Pairing a minibinder with a strand edge of RimP

An exposed beta strand offers backbone hydrogen bonds that water already satisfies, so a binder has to replace that water while fitting its side chains among the neighbouring groups. This was the problem posed by RimP, a bacterial ribosome maturation factor, where the strand lay between a helical surface and a sheet face bearing both charges.

The target sequence was: MLVTERTLAREIAPAVERSLPGVEVLAVEMLSPSRFCVYVDHPEGVDHALCARVTQLLDDYRASYTIDVSSPGVERPLRKPAHFRAAVGQEVQIRTATPLAGKKRFRGAVVAADERHLRLAAGDEAVDIPYEAIVRGNLIDEGQVQP

The starting minibinder, 64 residues long, was: DRRYVEYIRRRVRLRPGMYQIFASIMPGGPMMLYFAFLENGRLRAEVAVFDPNRTEYDIEPVPL

Modelled complex:
Amino acid sequence: MLVTERTLAREIAPAVERSLPGVEVLAVEMLSPSRFCVYVDHPEGVDHALCARVTQLLDDYRASYTIDVSSPGVERPLRKPAHFRAAVGQEVQIRTATPLAGKKRFRGAVVAADERHLRLAAGDEAVDIPYEAIVRGNLIDEGQVQP
Amino acid sequence: DRRYVEYIRRRVRLRPGMYQIFASIMPGGPMMLYFAFLENGRLRAEVAVFDPNRTEYDIEPVPL
């Protein structure tokens, strides 16, 4: 499921973003072996027409998959280094492909994000996680922003 | 239908004033539009069948 998820994301994101200026594909997530969700964002917001246009671009996948196209909720997906850099100071949860220090799941505040690694403060410890090890990341409380 | 309820319960989290919209399309089926929001602090959802020939939709609650 995770290998298929990465393959779908690598195919879908460029296709959607190239065809629909201003749209970003945040993530593609497998919900089941025959269903995936494409999380999208746009500076002007996501409405039903945008979701419909994205599903039309993905018509070839309908033979094999049920397709969801969704705006993000509070647990905004994080996949790209830029997403993690924007998440500095926010609490996230991270799932890795292989164990790091005996764990595959991490929760904590992002204290730094450089070109190759995310650093989390998990309790009294700091954990460095290479981006290439991350298979899923999400905000826990989507960017609480002070006015 | 039951799978959509489980999806919403498990995957949709919102703050007051926030909403989530998504489209779901099955092989050979219609496009389903979901609108999730908070009402009196409780997660609610509504669904409509998308019809490109219509400007208004019959909206049904999603029992959560």

Every structure and every effect on binding below was a computational prediction, and none was measured. All mutations were in the binder, and each variant was built on the best design so far.

The first variant was Phe22Tyr, in the binder's first strand, which paired with the target's strand. Phe22 rested against target Ser70. The variant was predicted to bind less tightly than the starting design. It could not be placed reliably on the target, so contacts offered no explanation, though the added hydroxyl may have been hard to accommodate. Phe22 stayed.

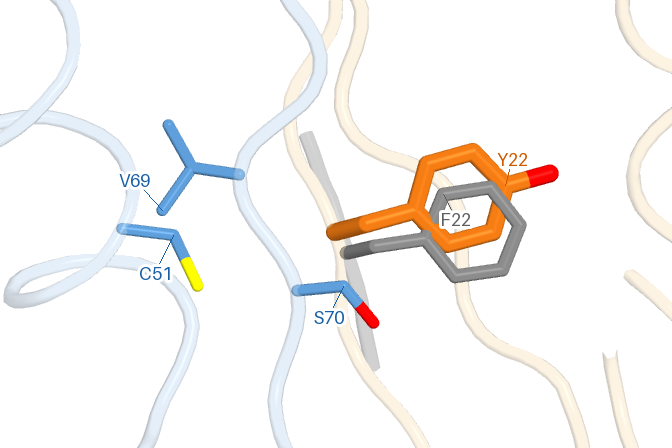
Phe22Tyr is shown with the old side chain in gray, the new one in orange, and target Cys51, Val69 and Ser70 in blue. Dashes in these pictures mark polar contacts in a single prediction; the discussion ignores those that don't recur across predictions.

Pro27Val and Gly28Val altered the loop after that strand, where Pro27 lay against target Arg62 and Tyr65, and Gly28 grazed Arg62. Of the two designs, the starting one was the better predicted binder, and it was kept. The variant had no dependable bound structure. Proline and glycine favor turn shapes that branched valine adopts poorly, so either mutation could have distorted the loop.

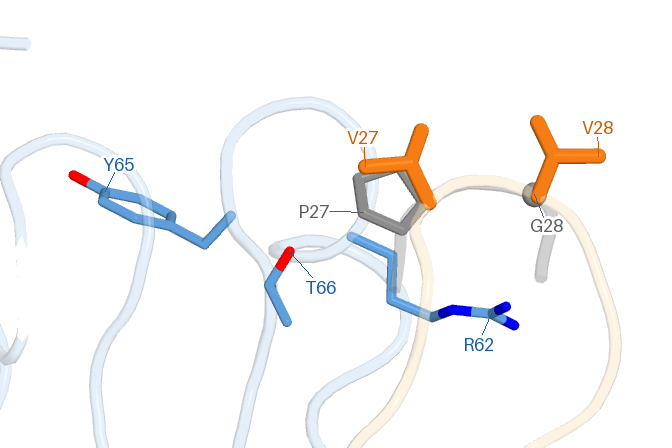
Pro27Val and Gly28Val are shown with target Arg62, Tyr65 and Thr66.

Arg3Met, in the binder's helix, came with the loop mutation Gly29Tyr. Arg3 had only brushed target Ser32, while the Gly29 backbone hydrogen-bonded to target Arg62. Computed affinity turned out about unchanged, and neither mutation was adopted. Met3 had no lasting contact, Tyr29 skimmed Arg62, and binder Met26 lost its backbone bond to that arginine. A new bond from the binder's Tyr34 backbone to target His48 may have compensated.

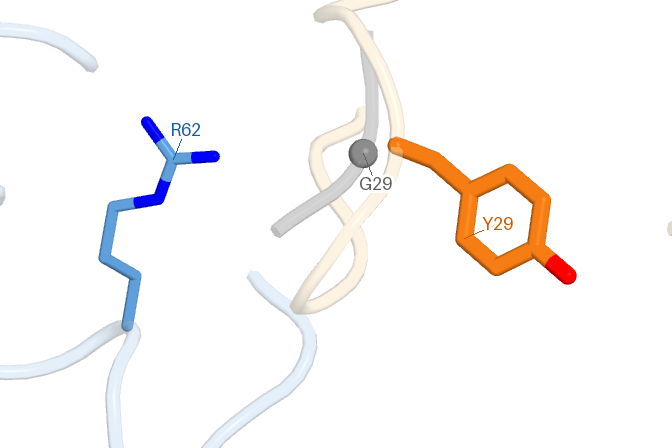
Gly29Tyr is shown beside target Arg62.

Arg11Ile and Gln20Trp followed. Arg11, in the helix, formed a salt bridge with target Glu29 but sat near the like charge of target Arg136. Gln20, in the first strand, hydrogen-bonded to target Ser70 and the Ser71 backbone. The modelled interface was plausibly less stable, and the pair was dropped. No trustworthy placement emerged, but both mutations removed polar groups that had partners, and either loss could have mattered.

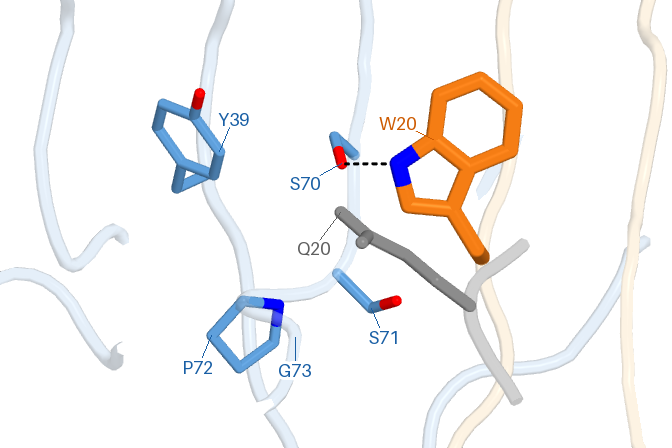
Gln20Trp is shown with target Tyr39 and Ser70 through Gly73.

Tyr4Leu replaced a helix residue whose ring leaned on target Arg35. Introducing it was predicted to raise binding greatly, and this variant became the best design so far. Leu4 made only glancing contact with target Arg35 and Asp68, so added contact did not explain the gain. Perhaps the smaller side chain relieved crowding, or leucine's preference for helices steadied the binder.

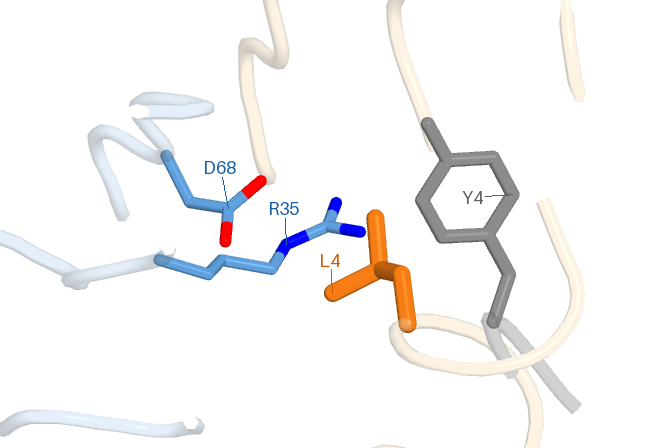
Tyr4Leu is shown with target Arg35 and Asp68.

Met31Phe changed a loop residue that nestled against Ala52 and Thr55 of the target's helix. The variant was expected to bind less tightly than the best design so far and was set aside. Phe31 touched the same residues, leaving the cause unclear. A flexible methionine may have followed this surface better than a rigid ring.

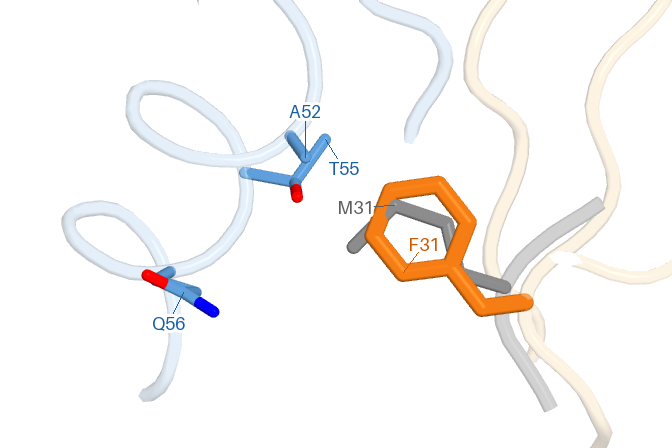
Met31Phe is shown with target Ala52, Thr55 and Gln56.

Arg3Val was combined with Ala23Ser. Arg3 now hydrogen-bonded to target Ser32, while Ala23, in the first strand, touched target Cys51 and paired with the Val69 backbone. Between this variant and the best design so far, the prediction favored the latter, which was retained. Ser23 preserved the alanine's contacts, but Val3 had no steady partner, and the backbone bond from binder Arg13 to target Val74 was among the losses elsewhere. Valine in a helix or a hydroxyl in a sheltered spot could each have been costly.

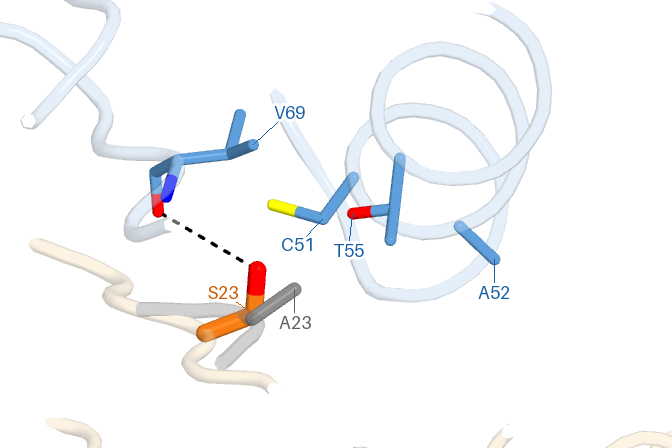
Ala23Ser is shown with target Cys51, Ala52, Thr55 and Val69.

Arg3Glu came with Ile59Phe. Arg3 had its bond to target Ser32, and Ile59, in a loop near the binder's end, had no persistent contact. Predicted affinity came out higher, and both mutations were carried forward. Glu3 kept the Ser32 bond and formed a salt bridge with target Arg35. Phe59 settled against target His48, which also gained a bond to the binder's Tyr34 backbone. Charge pairing and aromatic contact were both plausible contributors, but their shares could not be separated.

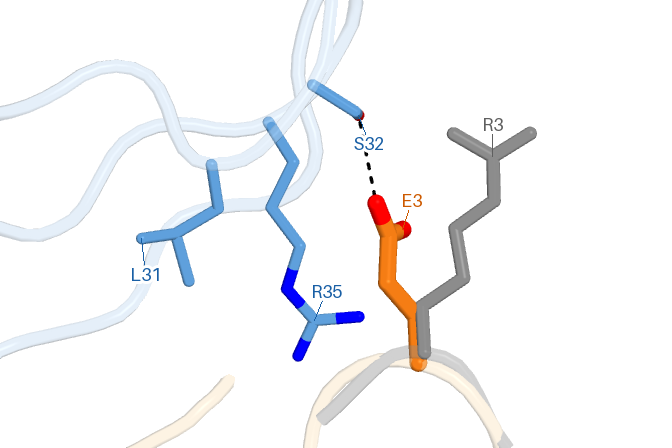
Arg3Glu is shown with target Leu31, Ser32 and Arg35.

Tyr7Gln and Phe22Glu each removed a ring. Tyr7, in the helix, touched target Leu31 and hydrogen-bonded to target Tyr39, while Phe22 covered target Ser70. The computed interface was plausibly far less stable, and both rings were kept. The binder sat differently, with Gln7 just reaching target Arg35, and Glu22 forming a salt bridge with target Arg62 and a bond to the Ile67 backbone. The new salt bridge apparently could not repay the loss of the original fit.

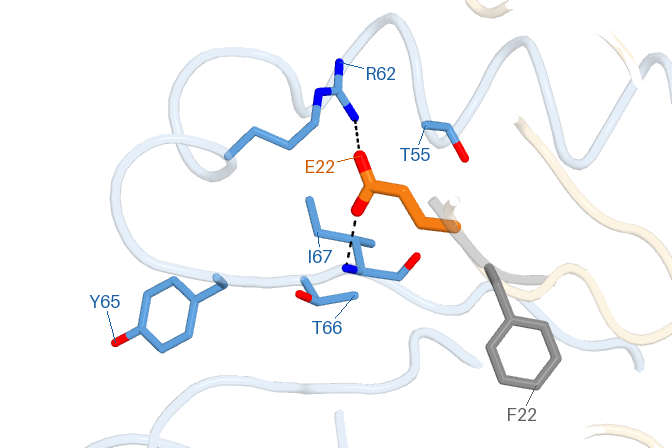
Phe22Glu is shown near target Arg62 and Ile67, with the old binder overlaid on the new pose.

Arg13His and Phe50Glu changed separate loops. Arg13 paired with the backbone of target Val74 and lay along Glu75, and Phe50 touched target Ala52. Introducing the pair was predicted to lower binding sharply, so it went no further. The bound arrangement was too uncertain to interpret. Losing a positive charge near the target's glutamate, or placing a carboxylate by its alanine, might have been responsible.

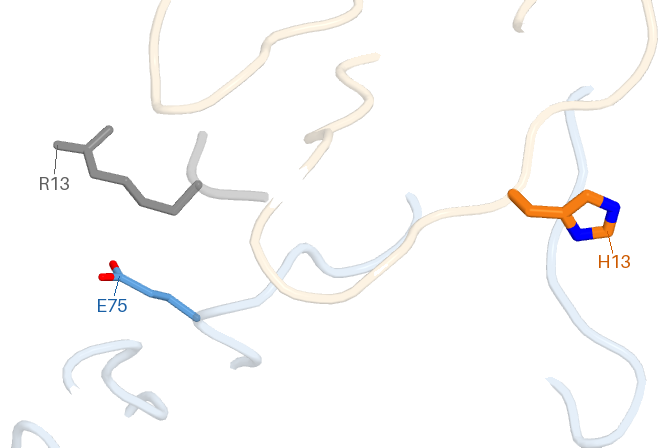
Arg13His is shown near target Glu75, with the variant overlaid on the earlier design's pose.

Ile25Gln and Phe35Thr lay in the first and second strands. Ile25 contacted target Thr55, Arg62 and Ile67, and Phe35 rested on target His48. The variant was predicted to bind more tightly and became the best design so far. Gln25 hydrogen-bonded to Arg62 while keeping its backbone pairing with Ile67, and Thr35 hydrogen-bonded to His48. Together, these polar matches seemed to outweigh the loss of the bonds to Arg62 from the binder's Met26 and Gly29 backbones.

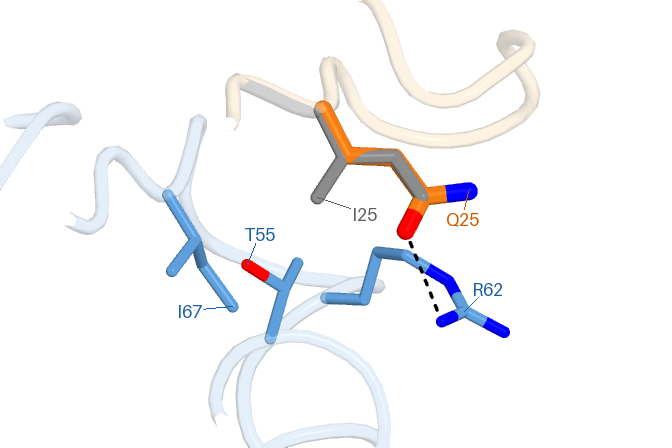
Ile25Gln is shown with target Thr55, Arg62 and Ile67.

Ile21Pro was paired with Ala36Val. Ile21, in the first strand, touched target Asp47 and His48, and its backbone bonded to target Ser70 and Ser71. Ala36, in the second strand, had no regular contact. Neither the variant nor the best design so far was the clearly better predicted binder, so nothing was adopted. Proline, lacking an amide hydrogen, lost the Ser71 bonds but added contact with target Val46 and Cys51, possibly an even trade. Val36 remained uninvolved.

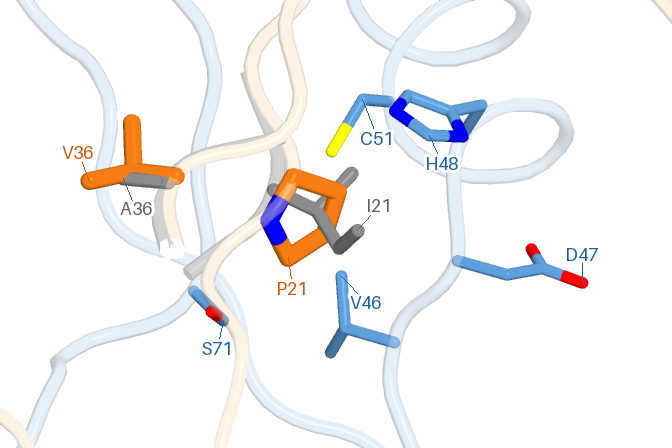
Ile21Pro and Ala36Val are shown with target Val46, Asp47, His48, Cys51 and Ser71.

Gln20Ser and Leu33Ala shortened a side chain in each of those strands. Gln20 bonded to target Ser70 and Ser71 and touched Pro72, while Leu33 met target His48. Modelled affinity turned out much lower, and the variant was discarded. Ala33 still reached His48, but Ser20 scarcely met Ser70, and the binder's Ile21 backbone lost its bond there. Serine was probably too short to substitute for glutamine, although trimming the leucine could also have loosened the interface.

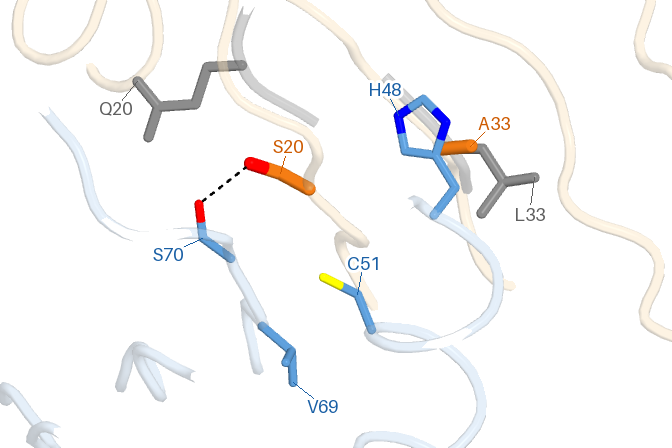
Gln20Ser and Leu33Ala are shown near target His48 and Ser70, with the old binder overlaid on the new pose.

Ser24Tyr changed a first-strand residue that hydrogen-bonded to target Arg35 and Asp68. The predicted interface was plausibly much less stable, and serine was retained. Tyr24 lay against target Arg35 and Thr66 without making those bonds, and binder Glu3, Arg13 and Gln20 each lost a contact. The ring likely carried its hydroxyl past the charged pair and nudged the rest of the binder out of place.

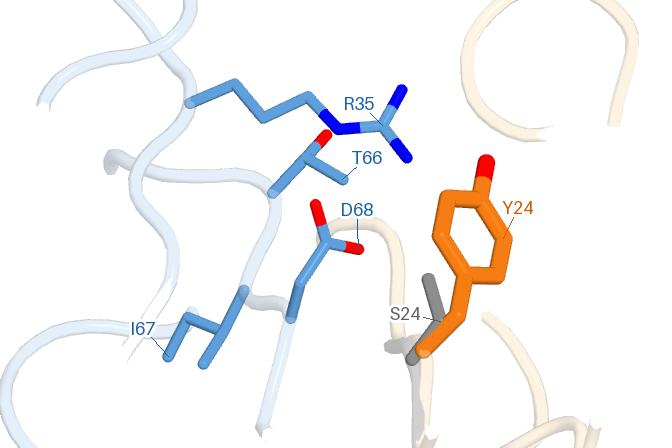
Ser24Tyr is shown with target Arg35, Thr66, Ile67 and Asp68.

Asp1Gly accompanied Gln20Glu. The terminal Asp1 formed a salt bridge with target Arg35, close to the like charge of target Asp68, and Gln20 engaged target Ser70 through Pro72. Introducing these mutations was expected to lower binding greatly, and neither was kept. Gly1 made no steady contact, Glu20 held only the Ser70 bond, and binder Glu3 lost its bond to target Ser32. The missing salt bridge could have mattered, as could glutamate's inability to donate a hydrogen bond as glutamine does.

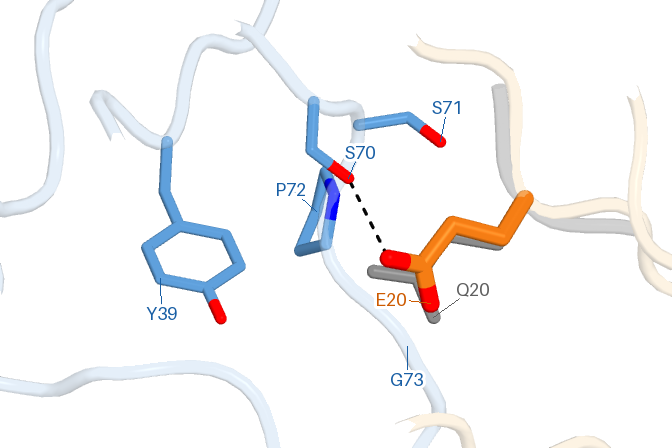
Gln20Glu is shown with target Tyr39 and Ser70 through Gly73.

Met18Gln and Phe50Tyr were both loop mutations. Met18 lay over target Gly73 and Val74, and Phe50 over target Ala52. The variant was predicted to bind about as well as the best design so far, which stayed in place. Tyr50 kept the Ala52 contact and added a hydrogen bond to target Gln56, whereas Gln18 hardly reached Val74 and binder Arg13 lost its backbone bond there. Gains and losses may have cancelled.

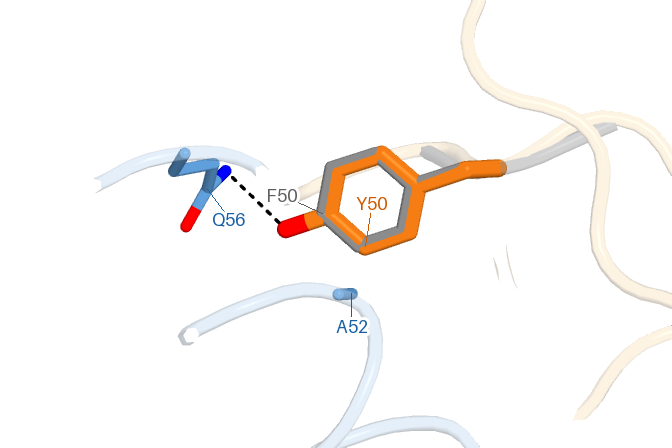
Phe50Tyr is shown with target Ala52 and Gln56.

Met18Arg and Phe22Trp enlarged the residues that covered target Gly73 and Val74, and target Ser70, respectively. Of the two designs, the best so far remained the better predicted binder. Trp22 still touched Ser70, but Arg18 moved to target Val145, and binder Arg13 and Arg15 lost their contacts with Val74. Release of that target loop was a possible cause, as was excess bulk at position 22, which would agree with the tyrosine result.

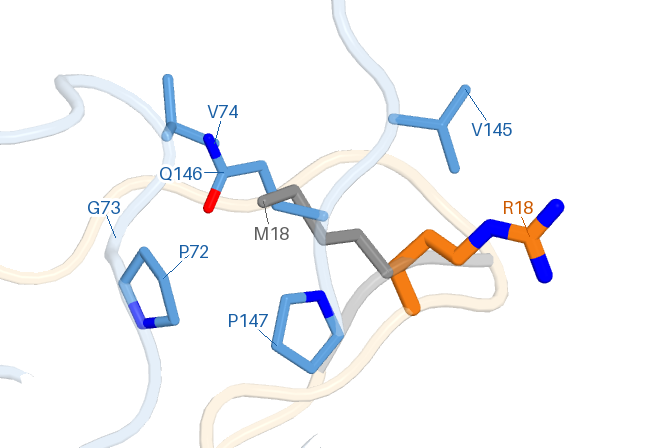
Met18Arg is shown with target Pro72 through Val74 and Val145 through Pro147.

Gln20His and Gln25Glu replaced the first-strand glutamines, one bonded to target Ser70 and Ser71 and the other to target Arg62. Computed affinity came out lower, and both glutamines stayed. His20 preserved the hydrogen bonds and Glu25 formed a salt bridge with Arg62, so the local polar contacts did not explain the result. The cost may have lain in lost contact with target Pro72, or in the lost backbone bonds from binder Arg13 to target Val74 and binder Ile21 to target Ser70.

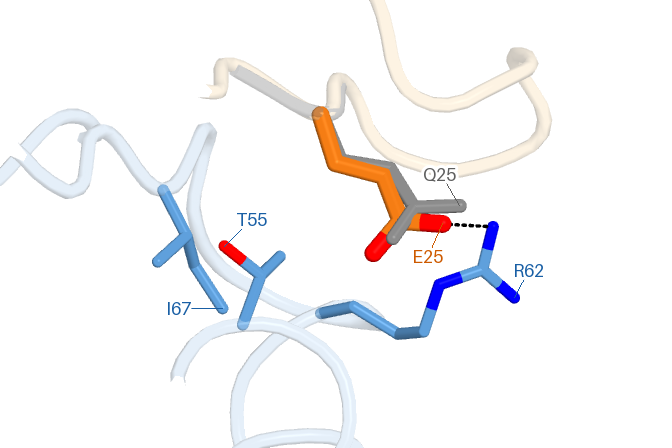
Gln25Glu is shown with target Thr55, Arg62 and Ile67.

Ile21Asn put an amide where isoleucine had touched target Asp47 and His48. The modelled interface was plausibly as stable as before, and the mutation was not taken up. Asn21 kept those contacts and the pairing with target Ser71, and it gained hydrogen bonds to target His48 and the Val46 backbone while losing the one to Ser70. As with proline, this position seemed able to exchange one set of contacts for another.

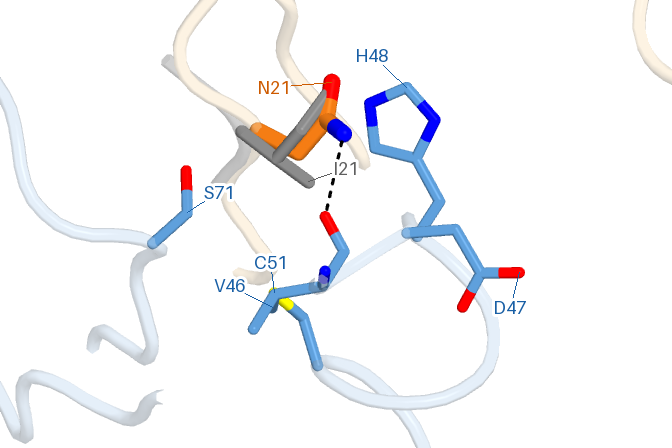
Ile21Asn is shown with target Val46, Asp47, His48, Cys51 and Ser71.

The best design overall carried Arg3Glu, Tyr4Leu, Ile25Gln, Phe35Thr and Ile59Phe. It was predicted to bind far better than the starting design, with a confidently modelled interface.

Its sequence was: DRELVEYIRRRVRLRPGMYQIFASQMPGGPMMLYTAFLENGRLRAEVAVFDPNRTEYDFEPVPL

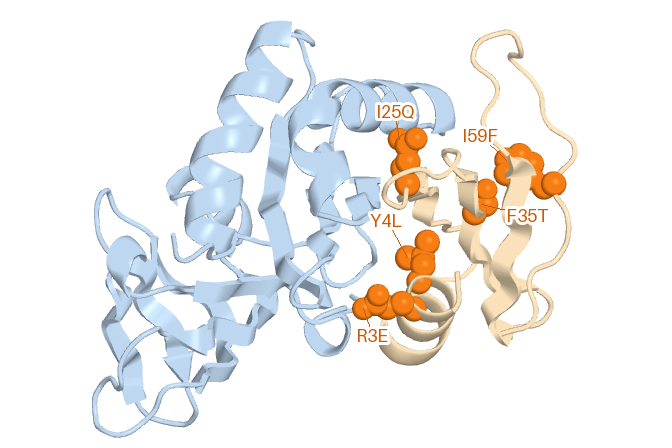
The whole final complex is shown with the target in pale blue, the binder in pale orange, and the side chains that differ from the start as orange spheres.

The predictions favored a binder whose residues 21, 23 and 25 paired through their backbones with target Ser71, Val69 and Ile67. Single mutations gave the clearest side-chain preferences: leucine over tyrosine at position 4, phenylalanine over tyrosine at 22, a small serine at 24 to meet target Arg35 and Asp68, and flexible methionine over phenylalanine at 31. Position 21 was comparatively tolerant.

Paired mutations gave less certain support to acidic residues at binder positions 1 and 3 near target Arg35, and to neutral glutamines at 20 and 25. They also favored surrounding target His48 with binder Leu33, Thr35 and Phe59, and keeping aromatic rings at 7 and 50. The predictions argued against a bulky ring at 24 and, more tentatively, against carboxylates at 20, 22, 25 or 50 and valines in the loop at 27 and 28. A new salt bridge was not enough when established contacts elsewhere were lost with it.